# Designing a minibinder for an Arthrobacter CARDB domain

The target is a CARDB domain-containing protein from an unclassified Arthrobacter.

Target sequence: MSGFLCSADKDGVWRGKASLTNVGAAANTYTVRFSVIRTGSQDVLGMKEESFTVAPGDSTDVAFASIYTSNASGLECVARVTAVPAAQSGSPAESPEGSPAESPDGS

Starting binder: NHYVSVDEVVERIMKGEPYEFEMNGFKVKAMIEEEGKVLKFKIVNIKTGSVEYLAYPLRGLSEREIEERVRRRVRYLLRFLESQ

The two are predicted to dock like this:
């Protein structure tokens, strides 16, 4: 993952983008998630997610025009990308226990 | 057994060097890239071959704030891997 950008504009709209290149020998299904979280509590305030399959040697660009809208301070963005071989991409993993990216709020 | 220190990882990557290690069946590369503006982790599950990438922006933070965020994220990652 390269070209990572994630920030709020003057209107508080959080936007994200990145480029992905499949350097492997087989097609992979990538799931890309951009999340806006509160720094102190790690609460996820908003997120966008997209999946796509990339052939070996190919690249794709990912862009989210609006992840979350807020002018509040104390927010940060995190990007998570997971890759699985395209032959195994039948059911995405949905368990929050498997990711160190953010702590789910167990409210 | 390979012991991985939060302090050692943080110290190395804050200098702009990657830090690579293995823990509980995961192969990990930690680094600060994109002109010091992005903290990145690459995490490979050795058994399944699954790959996860994490990226945390560091733009707009003071040097102290960068170190605090990096340390927090490294500590959390190591705790997650230890529980596997």
């Amino acid at each position: 993952m390269s070209g990572f950008l994630c920030s709020a504009d003057k209107d508080g709209v959080w936007r994200g983008k990145a480029s992905l290149t499949n350097v492997g020998a087989a097609a992979n299904t990538y799931t890309v998630r951009f999340s806006v979280i509160r720094t102190g509590s790690q609460d996820v305030l908003g997120m966008k997610e997209e999946s796509f399959t990339v052939a070996p040697g190919d690249s794709t660009d990912v862009a989210f025009a609006s992840i979350y809208t807020s002018n509040a301070s104390g927010l940060e963005c995190v990007a998570r990308v997971t890759a699985v071989p395209a032959a195994q991409s039948g059911s995405p993993a949905e368990s929050p226990e498997g990711s160190p990216a953010e702590s789910p709020d167990g409210s | 057994n390979h012991y991985v220190s939060v302090d050692e990882v943080v110290e190395r990557i804050m200098k702009g060097e990657p830090y690579e290690f293995e823990m509980n069946g995961f192969k990990v590369k930690a680094m600060i890239e994109e002109e010091g503006k992005v903290l990145k982790f690459k995490i490979v599950n050795i058994k399944t071959g699954s790959v996860e990438y994490l990226a945390y922006p560091l733009r707009g933070l003071s040097e102290r704030e960068i170190e605090e965020r990096v340390r927090r994220r490294v500590r959390y990652l190591l705790r997650f891997l230890e529980s596997q």

Every structure and outcome here is computed, and none is measured.

## 1. Tyr56Phe

The starting binder is the first template, the best design so far. Its Tyr56, on strand 4, rests against target Val78. Would Tyr56Phe strengthen the predicted grip on the target?

Yes, it strengthens predicted binding, and this mutant becomes the template. Phe56 keeps the Val78 contact, so this greasy spot probably suits a ring without a hydroxyl.

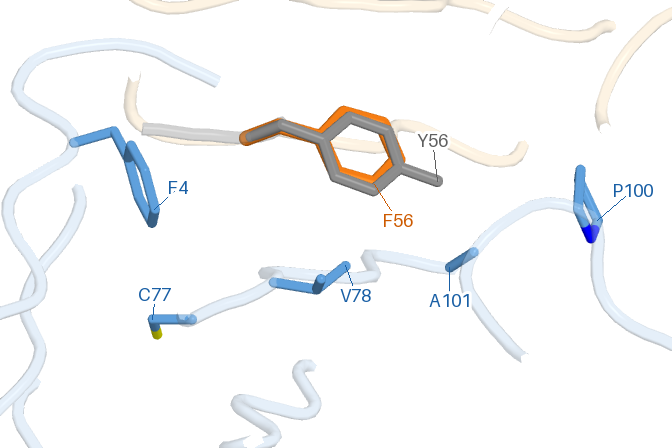
Tyr56Phe with target Val78, Pro100 and Ala101, showing the old side chain in gray, the new one in orange and target residues in blue. Each close-up shows one of several predicted models, with close polar atoms joined by dashes; only those that persist from model to model count as bonds in the text.

## 2. Gly49Trp+Phe56Met

On binder strand 4, Gly49 has no lasting target contact, while Phe56 meets target Val78. Does Gly49Trp+Phe56Met weaken predicted binding?

Yes, greatly. Trp49 finds no stable partner, Met56 only grazes target Glu76 and Cys77, and the binder moves, losing contacts with the target's Gly98–Ala101 loop. Either edit could be responsible.

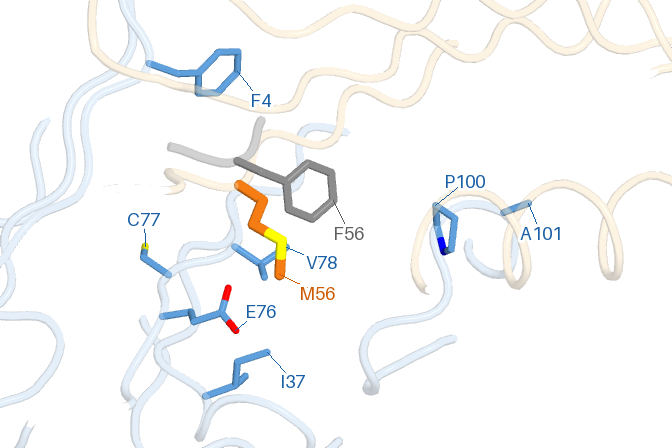
Phe56Met with target Glu76, Cys77 and Val78.

## 3. Val38Leu

Binder Val38, on strand 3, touches target Phe4. What does Val38Leu do to predicted affinity?

It lowers it. Leu38 still touches Phe4, so the contacts offer no explanation, though valine's branched shape generally suits a strand better.

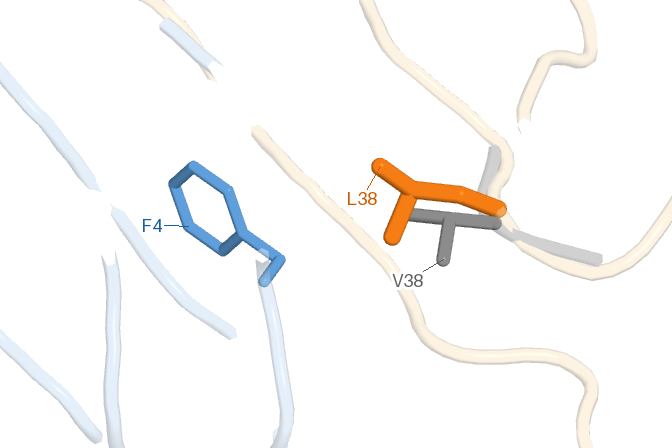
Val38Leu with target Phe4.

## 4. Arg73Phe

Binder Arg73, on helix 2, hydrogen-bonds to target Gln42 and forms a salt bridge with target Glu76. Does Arg73Phe impair modelled binding?

Yes, modelled binding is impaired. Phe73 leans on Glu76 but makes neither polar bond, and the binder repositions, with its Leu54 and Pro57 losing contacts. A bulky nonpolar ring probably fits poorly beside these polar residues.

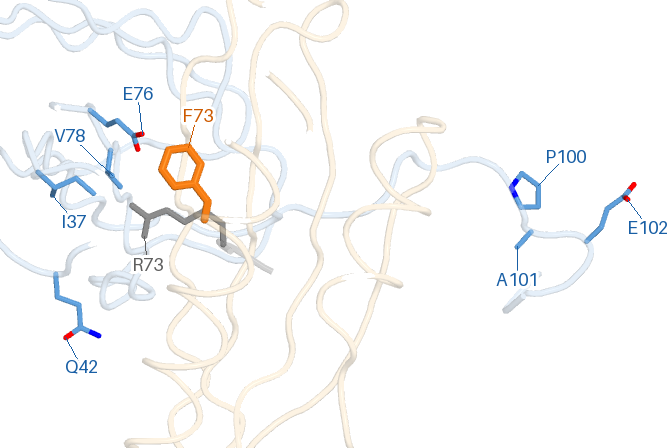
Arg73Phe with target Gln42 and Glu76.

## 5. Phe80Ile

Binder Phe80, on helix 2, lies against target Gly98, Ser99 and Pro100. Is Phe80Ile predicted to be better, worse or a tie?

A tie, so the template stays. Ile80 has no lasting target contact, and binder Leu54 and Leu77 also let go of the loop. These loop contacts seem to contribute little in this template.

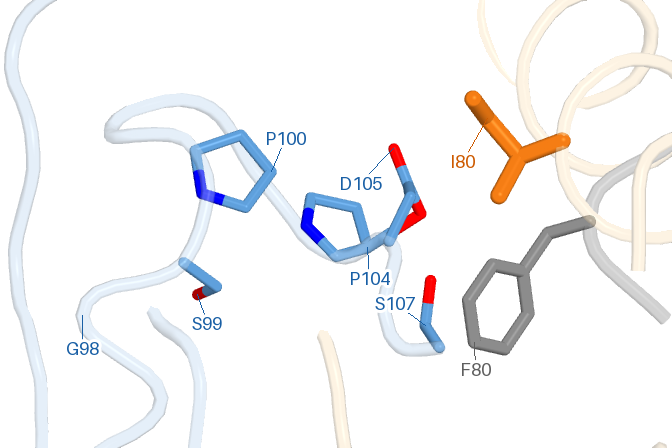
Phe80Ile with target Gly98, Ser99 and Pro100.

## 6. Arg73Asn

The template still has Arg73, bonded to target Gln42 and Glu76. Would Arg73Asn strengthen the modelled grip?

Yes, it greatly strengthens modelled binding and gives the new template. Asn73 only brushes Glu76, and binder Leu54 and Leu77 lose loop contacts, so the contacts do not explain the gain. A small polar residue may fit here more easily than arginine or phenylalanine.

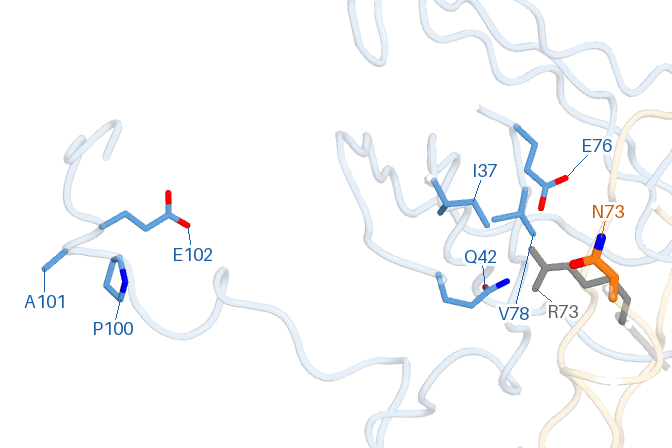
Arg73Asn with target Gln42 and Glu76.

## 7. Arg69Ile

Binder Arg69, on helix 2, lies against target Glu76 and forms a salt bridge with it. Does Arg69Ile weaken predicted binding?

Yes, severely. The mutant cannot be placed on the target with any certainty, so its contacts are unknown. Losing the positive charge opposite Glu76 is a plausible cause.

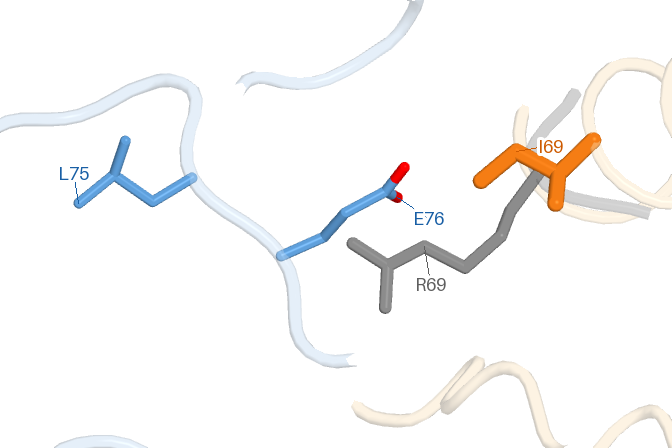
Arg69Ile with target Leu75 and Glu76.

## 8. Tyr53Gln

Binder Tyr53, on strand 4, touches target Val81 and pairs with it through a backbone hydrogen bond. What does Tyr53Gln do to computed affinity?

It leaves it about unchanged, and the template stays. Gln53 keeps only the backbone bond, while binder Phe80 gains contact with target Pro100. The tyrosine ring appears dispensable.

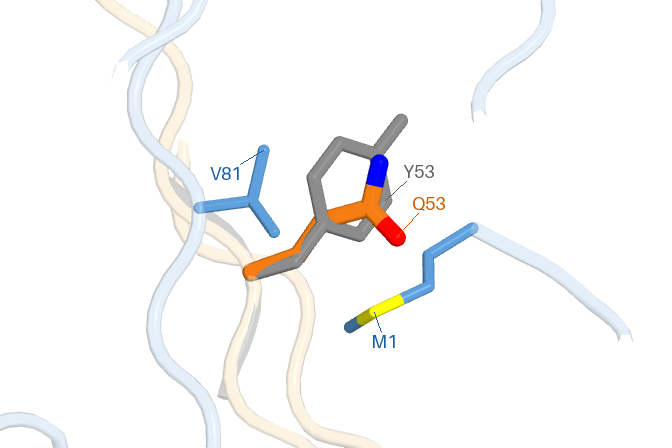
Tyr53Gln with target Met1 and Val81, the old binder overlaid on the new pose.

## 9. Glu52Leu

Binder Glu52, on strand 4, touches target Arg80 and Thr82 and forms a salt bridge with the arginine. Does Glu52Leu impair predicted binding?

Yes, predicted binding is badly impaired, and no reliable arrangement of the complex emerges. Leucine cannot balance the charge on Arg80, which probably accounts for the loss.

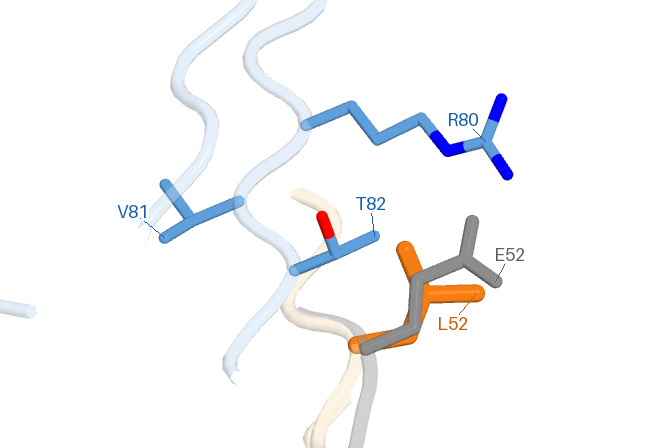
Glu52Leu with target Arg80, Val81 and Thr82.

## 10. Val51Tyr

Binder Val51, on strand 4, shares a backbone hydrogen bond with target Ala83. Is Val51Tyr expected to be better, worse or a tie?

Worse, by prediction. Tyr51 keeps that bond, rests on Ala83 and hydrogen-bonds to target Tyr30. However, the binder moves, and its Glu34 leaves target Ser2 and Gly3. Accommodating the ring may cost more than the added contacts repay.

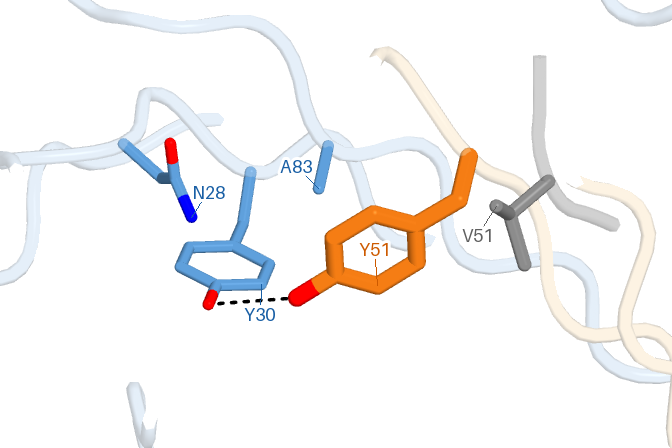
Val51Tyr with target Asn28, Tyr30 and Ala83.

## 11. Arg69Tyr

Binder Arg69 still forms its salt bridge with target Glu76. Would Arg69Tyr strengthen the computed grip?

No, it greatly weakens the computed grip. Tyr69 touches Glu76 and hydrogen-bonds to it, but carries no charge. Together with the isoleucine mutant, this suggests that the charge matters.

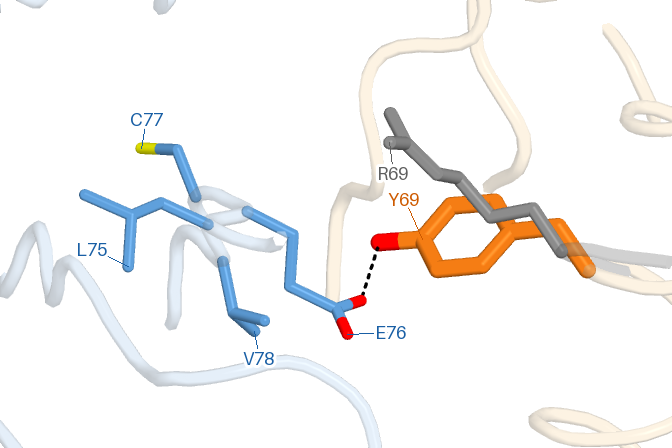
Arg69Tyr with target Leu75, Glu76 and Cys77.

## 12. Tyr53Glu+Pro57Ala

On binder strand 4, Tyr53 pairs with and touches target Val81, while Pro57 meets target Phe4 and Cys77. Does Tyr53Glu+Pro57Ala weaken predicted binding?

No, predicted binding looks unaffected, and neither edit is kept. Glu53 retains the backbone pairing and adds a hydrogen bond to the backbone of target Met1. Ala57 touches only Phe4, and binder Glu34 loses contacts. Gains and losses may cancel, but the edits cannot be judged separately.

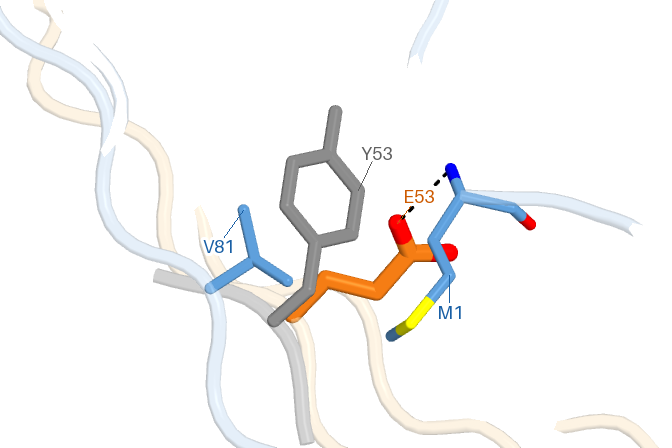
Tyr53Glu with target Met1 and Val81.

## 13. Glu52His

Binder Glu52 sits against target Thr82 and pairs its charge with target Arg80. What does Glu52His do to modelled affinity?

It lowers it sharply. His52 hydrogen-bonds to both residues and touches Thr82, but forms no salt bridge. Hydrogen bonds apparently cannot replace the negative charge.

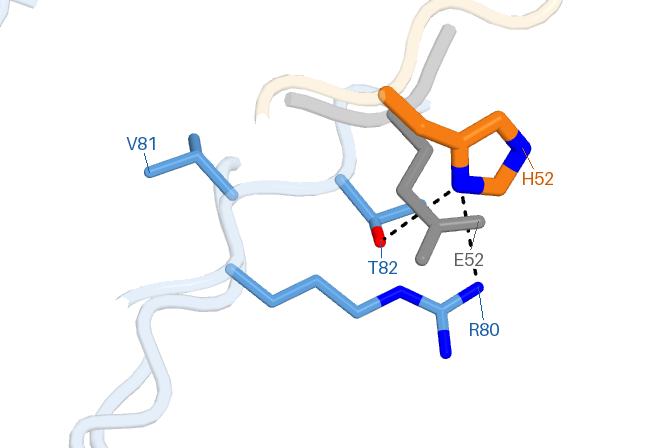
Glu52His with target Arg80, Val81 and Thr82.

## 14. Glu52Val

The template retains Glu52 opposite target Arg80 and Thr82. Does Glu52Val impair computed binding?

Yes, computed binding is impaired, though less than with leucine or histidine. Val52 touches only Arg80. All three replacements remove the charge, and valine's liking for strands may soften the loss.

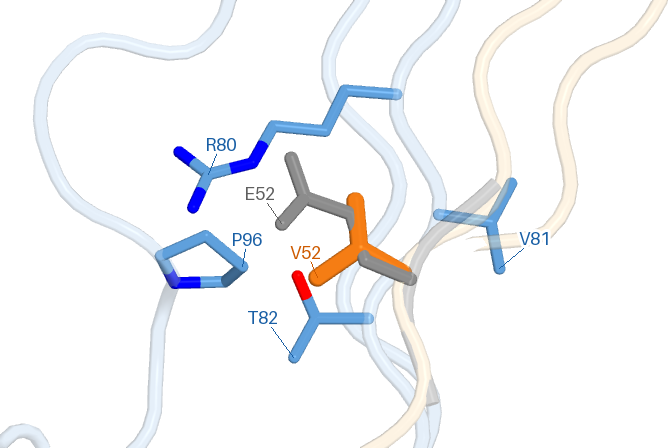
Glu52Val with target Arg80 and Thr82, the old binder overlaid on the new pose.

## 15. Ala55Met

Binder Ala55, on strand 4, touches target Phe4 and pairs its backbone with target Ala79. Is Ala55Met predicted to be better, worse or a tie?

A tie, leaving the template in place. Met55 keeps both interactions and now lies against target Met1 and Ala79, while binder Glu34 and Lys40 lose hydrogen bonds to the target's N-terminus. There seems to be room for a larger side chain, at a price.

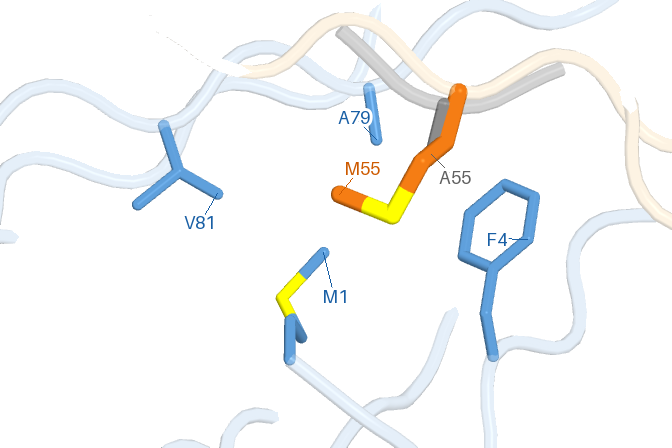
Ala55Met with target Met1, Phe4, Ala79 and Val81.

## 16. Tyr76Asn

Binder Tyr76, on helix 2, rests against target Gln42 in this template. Would Tyr76Asn strengthen the predicted grip?

No, it weakens the predicted grip. Asn76 makes no lasting target contact, probably because it is too short to reach.

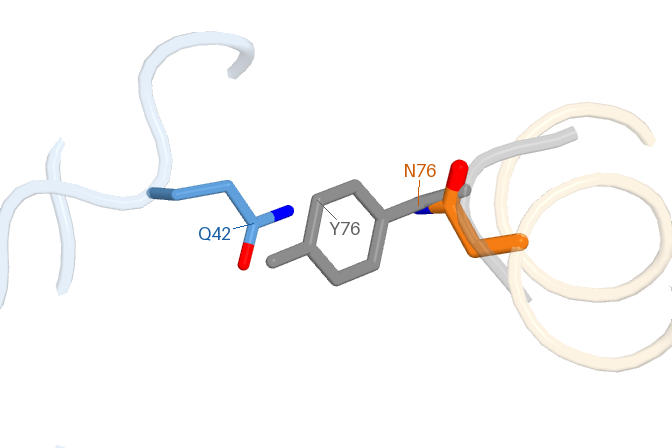
Tyr76Asn with target Gln42.

## 17. Ala55Phe+Phe80Trp

Binder Ala55 touches target Phe4 and pairs with target Ala79, while binder Phe80 has no lasting contact in this template. Does Ala55Phe+Phe80Trp weaken modelled binding?

No, it strengthens modelled binding, and both edits enter the template. Phe55 keeps the pairing and spreads across target Met1, Phe4, Ala79 and Val81, while Trp80 meets target Ser99 and Pro100. Binder Ile43, Leu54 and Phe56 gain loop contacts, although Glu34 and Lys40 lose their N-terminal bonds. Fuller nonpolar burial is a likely reason, but neither edit can take sole credit.

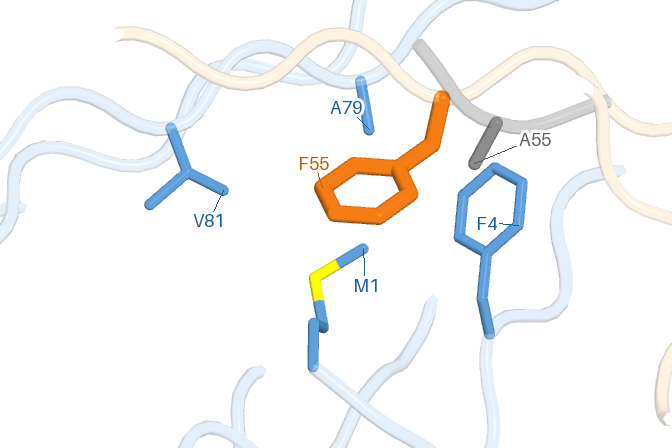
Ala55Phe with target Met1, Phe4, Ala79 and Val81.

## 18. Phe55Ile

Binder Phe55 covers target Met1, Phe4, Ala79 and Val81. What does Phe55Ile do to predicted affinity?

It lowers it. Ile55 keeps the backbone pairing and the other contacts but misses Val81, and binder Asn73 loses a hydrogen bond to target Glu76. The ring probably fills this patch better, reaching a valine that alanine and methionine also miss.

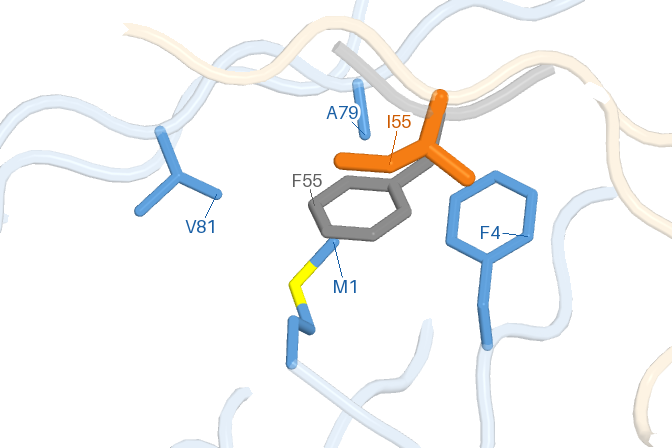
Phe55Ile with target Met1, Phe4, Ala79 and Val81.

## 19. Tyr53Glu

Binder Tyr53 now meets target Val81 only through its backbone hydrogen bond. Does Tyr53Glu impair predicted binding?

No, it improves predicted binding, and the edit is kept. Glu53 makes the same bond, so the contacts leave the gain unexplained. The earlier tie involved both Pro57Ala and a different template, and either could have masked a benefit.

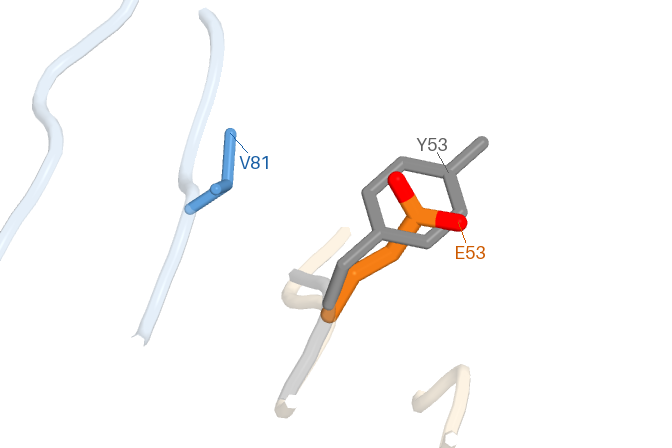
Tyr53Glu with target Val81.

## The best design

The best design carries Tyr53Glu+Ala55Phe+Tyr56Phe+Arg73Asn+Phe80Trp. It is predicted to bind far better than the starting binder, with a confidently modelled interface.

Final sequence: NHYVSVDEVVERIMKGEPYEFEMNGFKVKAMIEEEGKVLKFKIVNIKTGSVEELFFPLRGLSEREIEERVRRNVRYLLRWLESQ

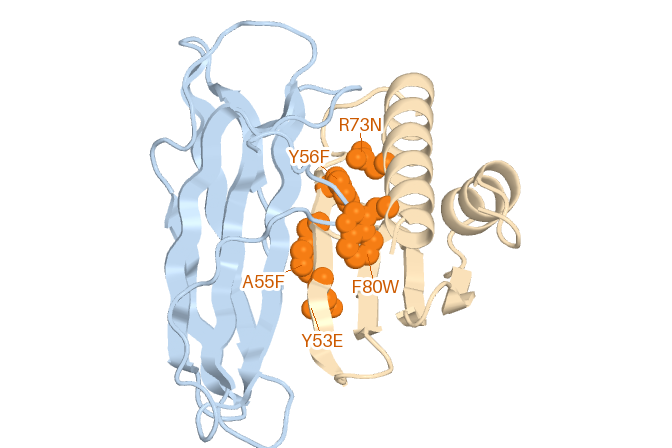
The whole final complex, with the target in pale blue, the binder in pale orange and side chains that differ from the start as orange spheres.

## What this target wants from a binder

The predictions favor a binder strand paired with the target's backbone at Ala79 and Val81, supported by charge pairs. Binder Glu52 faces target Arg80, and binder Arg69 faces target Glu76. Every replacement tried at these two binder positions lowers predicted binding, even when it forms hydrogen bonds.

On the nonpolar surface, the predictions favor binder Phe55 over target Met1, Phe4, Ala79 and Val81, binder Phe56 against target Val78, and binder Val38 beside target Phe4. Glutamate suits binder position 53 in the final setting.

Along binder helix 2, they favor a small polar Asn73, which in the final model hydrogen-bonds to target Gln42 and Glu76, and a long aromatic Tyr76, which reaches target Gln42 and the Pro100 loop. Binder Trp80 also meets that loop, though its own contribution is untested.

Besides losing either charge, the changes to avoid in the binder are a bulky ring at 51 or 73, leucine at 38, isoleucine in place of Phe55 and a short side chain at 76.